# Reading a minibinder's interface with Paramecium cysteine dioxygenase

The surface this binder covers on Paramecium cysteine dioxygenase is a patch of largely hydrophobic strands, bordered by loops that mix greasy and charged side chains. The 63-residue minibinder lays its first helix across it, with its loops and third helix reaching the edges. Every structure and binding effect described here is computed, not measured.

Target sequence: MHKLLKEVVKVYTQFQKLGPTYLDTFDNRAITEATFEAVKTKQLQEYIRKEFKPIGDVSMLPIHLEPEHRFTIAMFALRPGVRMPLHDHPNMFVLSHVMNGLGERESWDVDSIDHHQQIEFRKNKGDSRILKAIQHPKLQLKEGDNCYTTPNKCNLHKFSNIHESELFIFLDVILPHYNGVDRVINFYEPFSENQLELMGNPKTYQRHPIDVDDIREFIVQ

Starting binder: SSLKFDVDNPGYVIFILSFLAGFLPYFNGDKEEIKEYAKKVIEKHPDNEIIQRLAKEILEELE

Each variant is made from the parent sequence, meaning the best design up to that point.

## The loop beside target I55

The D30Q variant is predicted to be strongly beneficial. The binder's loop aspartate has no steady partner, whereas glutamine rests against target I55, and binder P25 gains contacts with target P202 and K203. Shedding a negative charge near a target loop that carries D57 may matter more than the new packing. D30Q joins the parent sequence.

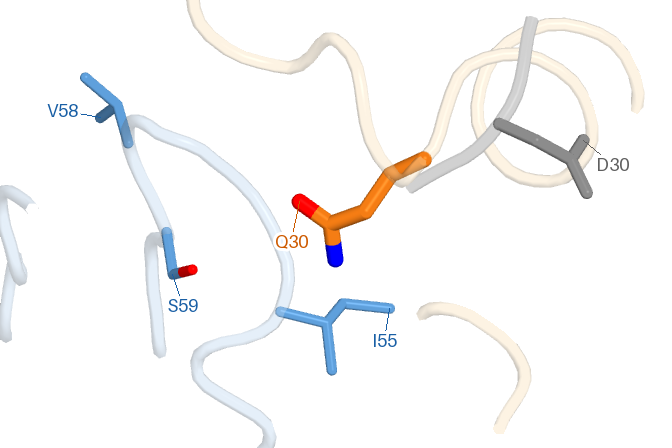
D30Q beside target I55, V58 and S59, with the old side chain in gray, the new one in orange and target residues in blue. Each close-up shows one of several predicted models, with close polar atoms joined by dashes; the discussion ignores those that don't recur across predictions.

## Along the first helix

Built from that parent, the F23L variant is modelled as a much weaker binder. On the first helix, phenylalanine nestles among target M84, P85, H87, I185 and F187. Leucine keeps only P85 and F187, and binder P25 and Y26 lose contacts too, suggesting that this pocket needs a broad ring to fill it. F23 stays.

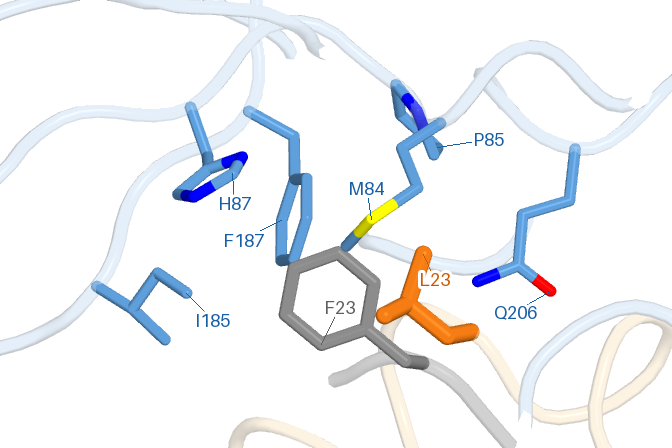
F23L among target M84, P85, H87, I185 and F187.

Carrying G22L, the binder is expected to be far weaker than its parent. Glycine only grazes the target, but leucine takes over the pocket that binder F23 occupied. The binder shifts, and F23 moves toward target V58 and F76. The two side chains seem to compete for one space, and glycine is retained.

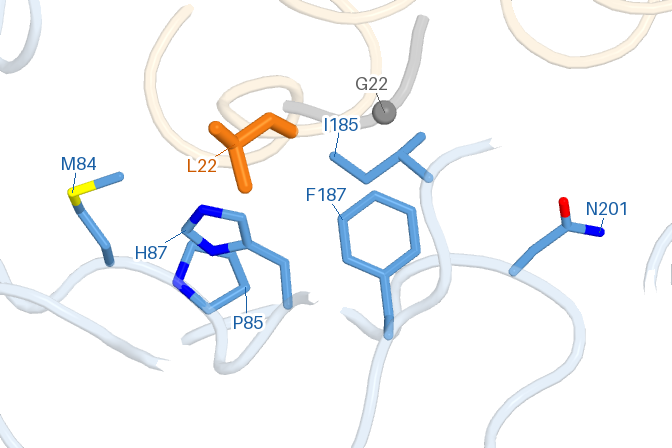
G22L with target M84, P85, H87, I185 and F187.

Together, Y12S and A21L register as beneficial in the prediction. Serine keeps the tyrosine's contact with target L65 but gives up T72, while position 21 just brushes target N201 either way. The contacts don't explain the gain, and neither mutation can be credited alone. Both are carried forward.

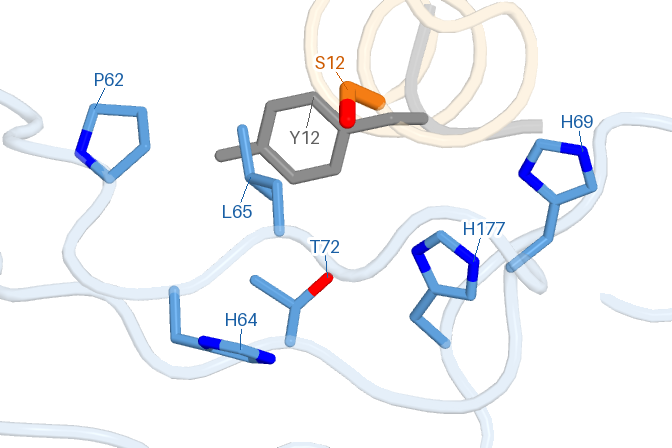
Y12S near target L65, H69 and T72.

The variant combining F23W and P25W is computed to bind far more weakly. W23 touches the same target residues as phenylalanine. Proline 25, however, lay along the target loop from P202 to Y205, and its replacement hardly reaches K203. Lost loop packing or a crowded pocket could be responsible, and neither mutation is kept.

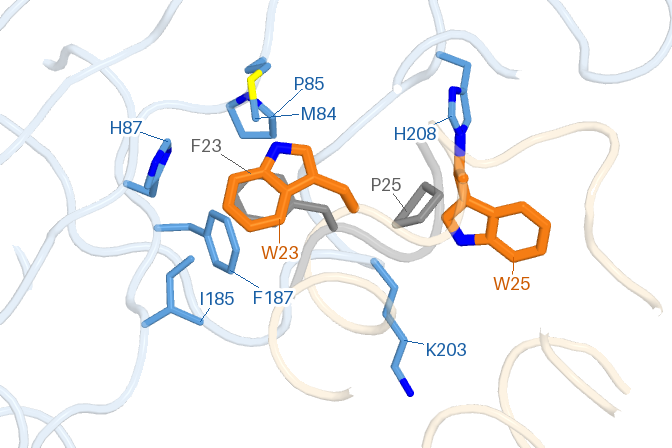
F23W and P25W with target M84, P85, H87, F187 and K203.

With G22L, now on the parent containing S12 and L21, predicted binding is again much weaker. Where glycine skimmed target F187, N201 and P202, the leucine variant cannot be placed reliably, so there are no new contacts to interpret. The parent sequence stands.

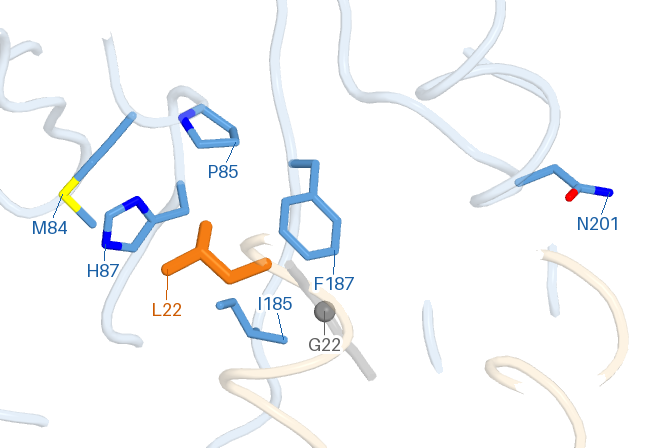
G22L shown with target I185, F187 and N201.

## The target's strands and their rim

The I16Y and R53G pair is predicted to be detrimental. Tyrosine leans on target P62 just as isoleucine did. On the third helix, glycine removes the arginine's hydrogen bond to the backbone of target G180, and binder I50 loses target V181. That loosened edge is a plausible cause, though the tyrosine may contribute. Both are dropped.

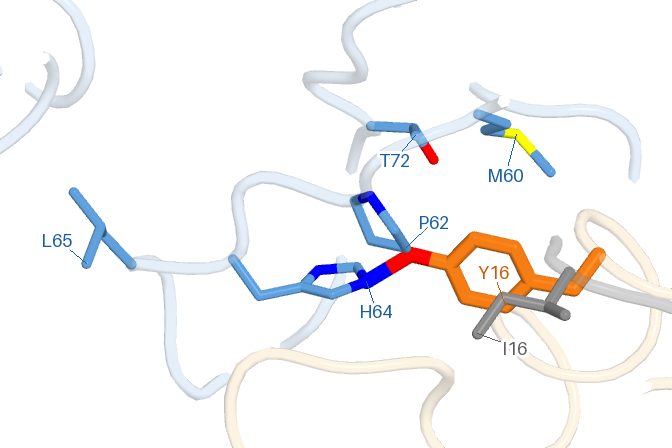
I16Y near target M60, P62 and L65.

Made from the same parent, the F19I variant is modelled as the stronger binder. Phenylalanine on the first helix touched target M60 and F76; isoleucine keeps M60 and trades F76 for Y178. A compact, branched hydrophobic group may fit this spot more comfortably than a ring. F19I enters the parent sequence.

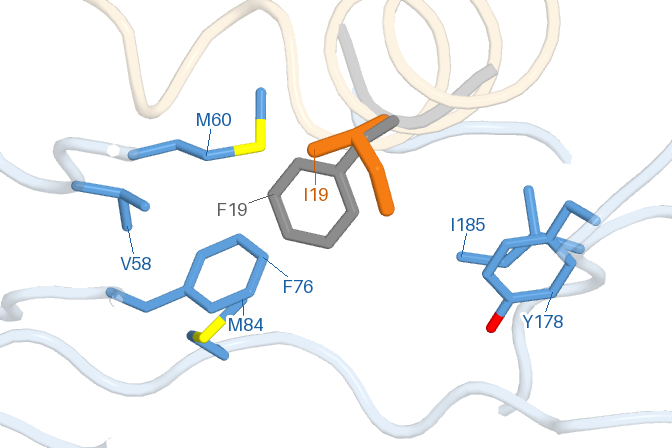
F19I among target M60, F76 and Y178.

Carrying E61D, the binder is expected to be about as strong as its parent. The third-helix glutamate forms a salt bridge with target K203, which the shorter aspartate scarcely reaches. Salt bridges at an interface's edge often add little because water competes for both charges, which may apply here. E61 remains.

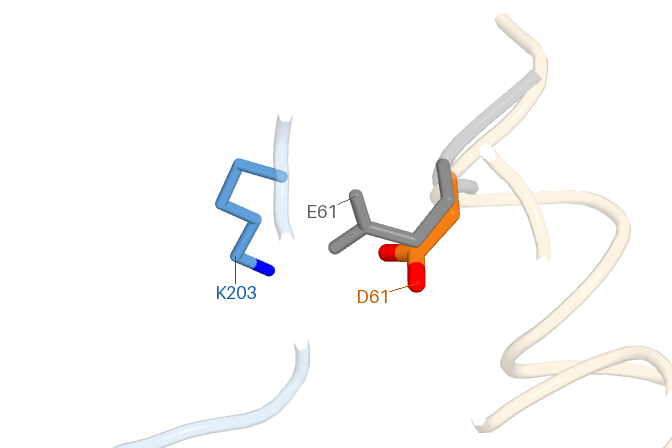
E61D beside target K203.

## Around target I55 to P62

The Q30S variant is computed to be inconsequential. Serine largely lets go of target I55 and binder Y26 loses a backbone hydrogen bond to target D57, while binder K4 gains a salt bridge to target E51. These changes may cancel, or position 30 may simply favor a neutral residue over aspartate. The parent keeps Q30.

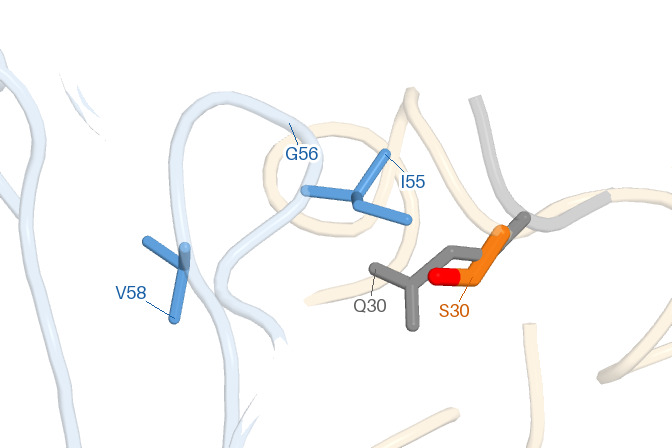
Q30S near target I55, G56 and V58.

The Y26F variant is neither clearly stronger nor weaker in the prediction. Removing the hydroxyl costs a hydrogen bond to the backbone of target R83. The ring still sits among target V58, V82, P85, P202 and Y205, now adding M84, and the backbone still pairs with D57 and V58. The hydroxyl looks dispensable, but the parent is unchanged.

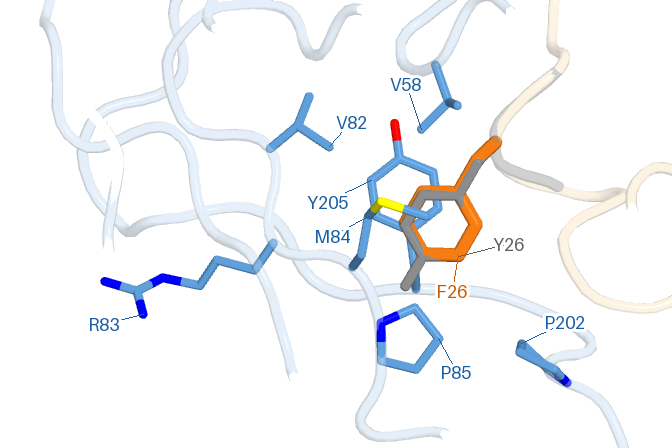
Y26F among target V58, V82, R83, P85, P202 and Y205.

With F5Y, expected affinity is much the same. Either ring in this binder loop lies against target M60 and P62, and tyrosine adds a hydrogen bond to the M60 backbone. That bond may only repay the cost of taking the hydroxyl out of water. F5 stays.

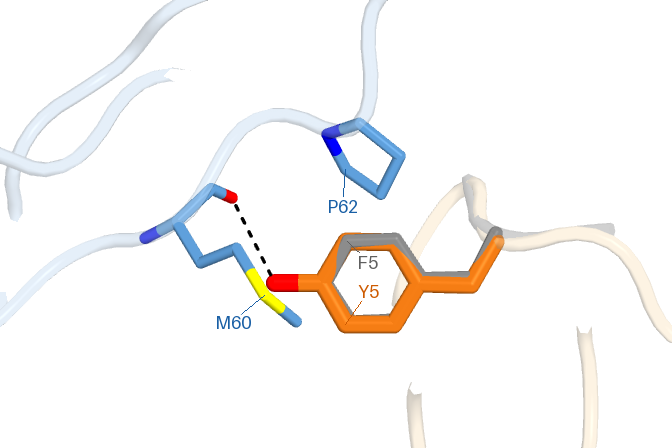
F5Y against target M60 and P62.

## The middle of the first helix

In combination, I19P and L21G are predicted to be detrimental. Proline holds on to target M60 but loses Y178, and position 21 remains at the fringe of target N201. Both proline and glycine tend to destabilize helices, so the cost may lie in the binder's fold as well as its packing. Neither is adopted.

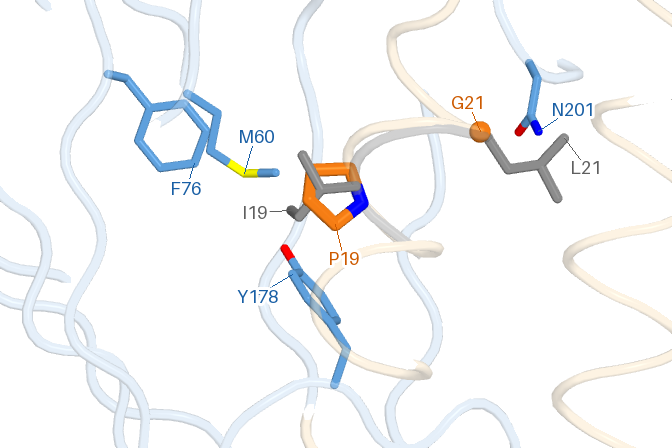
I19P and L21G with target M60, F76, Y178 and N201.

The variant with I19Q and F23H is modelled as by far the weaker binder. Glutamine touches target M60 and F76 rather than M60 and Y178, and histidine loses the phenylalanine's contact with target H87. Both put polar groups into greasy surroundings, a likely penalty that cannot be apportioned between them. The pair is set aside.

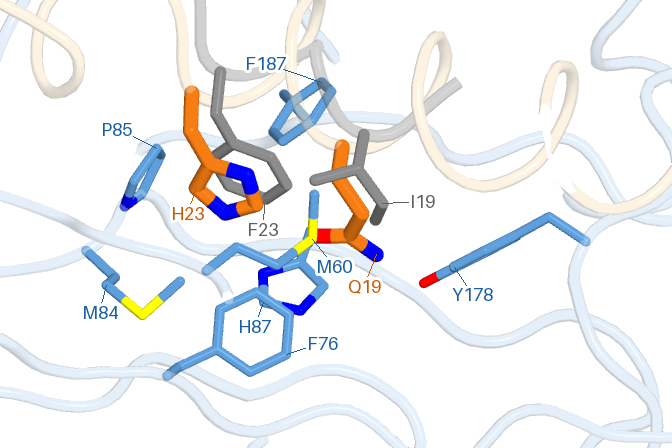
I19Q and F23H among target M60, F76, M84, P85, H87 and F187.

Carrying G22P, the binder is predicted to be little different from its parent. Proline settles against target I185 and F187, where glycine made at most glancing contact. Unlike leucine, it seems compact enough to leave binder F23 in place, and its packing may offset any strain on the helix. G22 is kept.

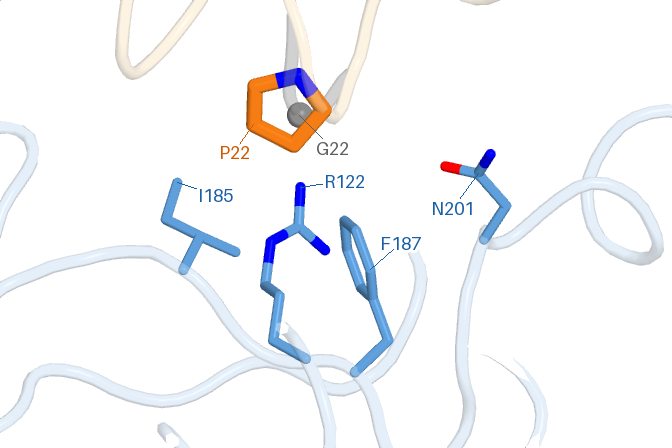
G22P near target I185, F187 and N201.

## What this surface wants

The best design carries Y12S, F19I, A21L and D30Q, and is predicted to bind far better than the starting sequence.

Final binder: SSLKFDVDNPGSVIFILSILLGFLPYFNGQKEEIKEYAKKVIEKHPDNEIIQRLAKEILEELE

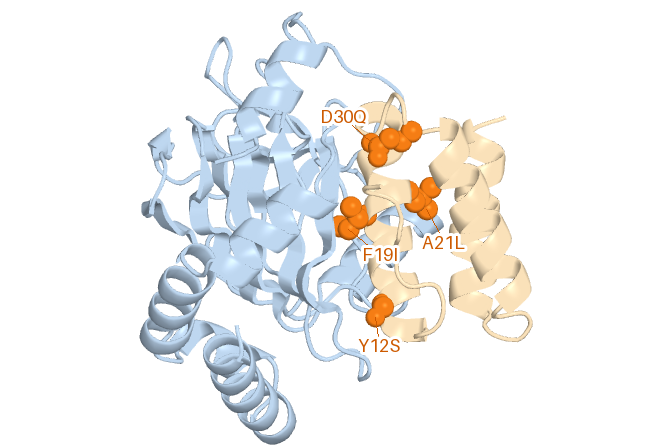
The final complex, with the target in pale blue, the binder in pale orange and side chains that differ from the start as orange spheres.

The predictions favor a closely fitted hydrophobic face on the binder's first helix: F15 against target T72, I174 and Y178, isoleucine at 19 between target M60 and Y178, and phenylalanine at 23 in the pocket around target P85 and F187. Position 22 should stay compact. At binder positions 5 and 26, phenylalanine and tyrosine serve about equally, while position 30 does better with a neutral polar residue than with aspartate.

The predictions disfavor leucine at 22 or 23. On the less certain evidence of paired mutations, they also favor keeping P25 and R53, and avoiding polar groups at 19 and 23 or helix breakers at 19 and 21. Individual polar contacts from the side chains at 5, 26 and 61 make little computed difference, so the fit of the hydrophobic center deserves attention first.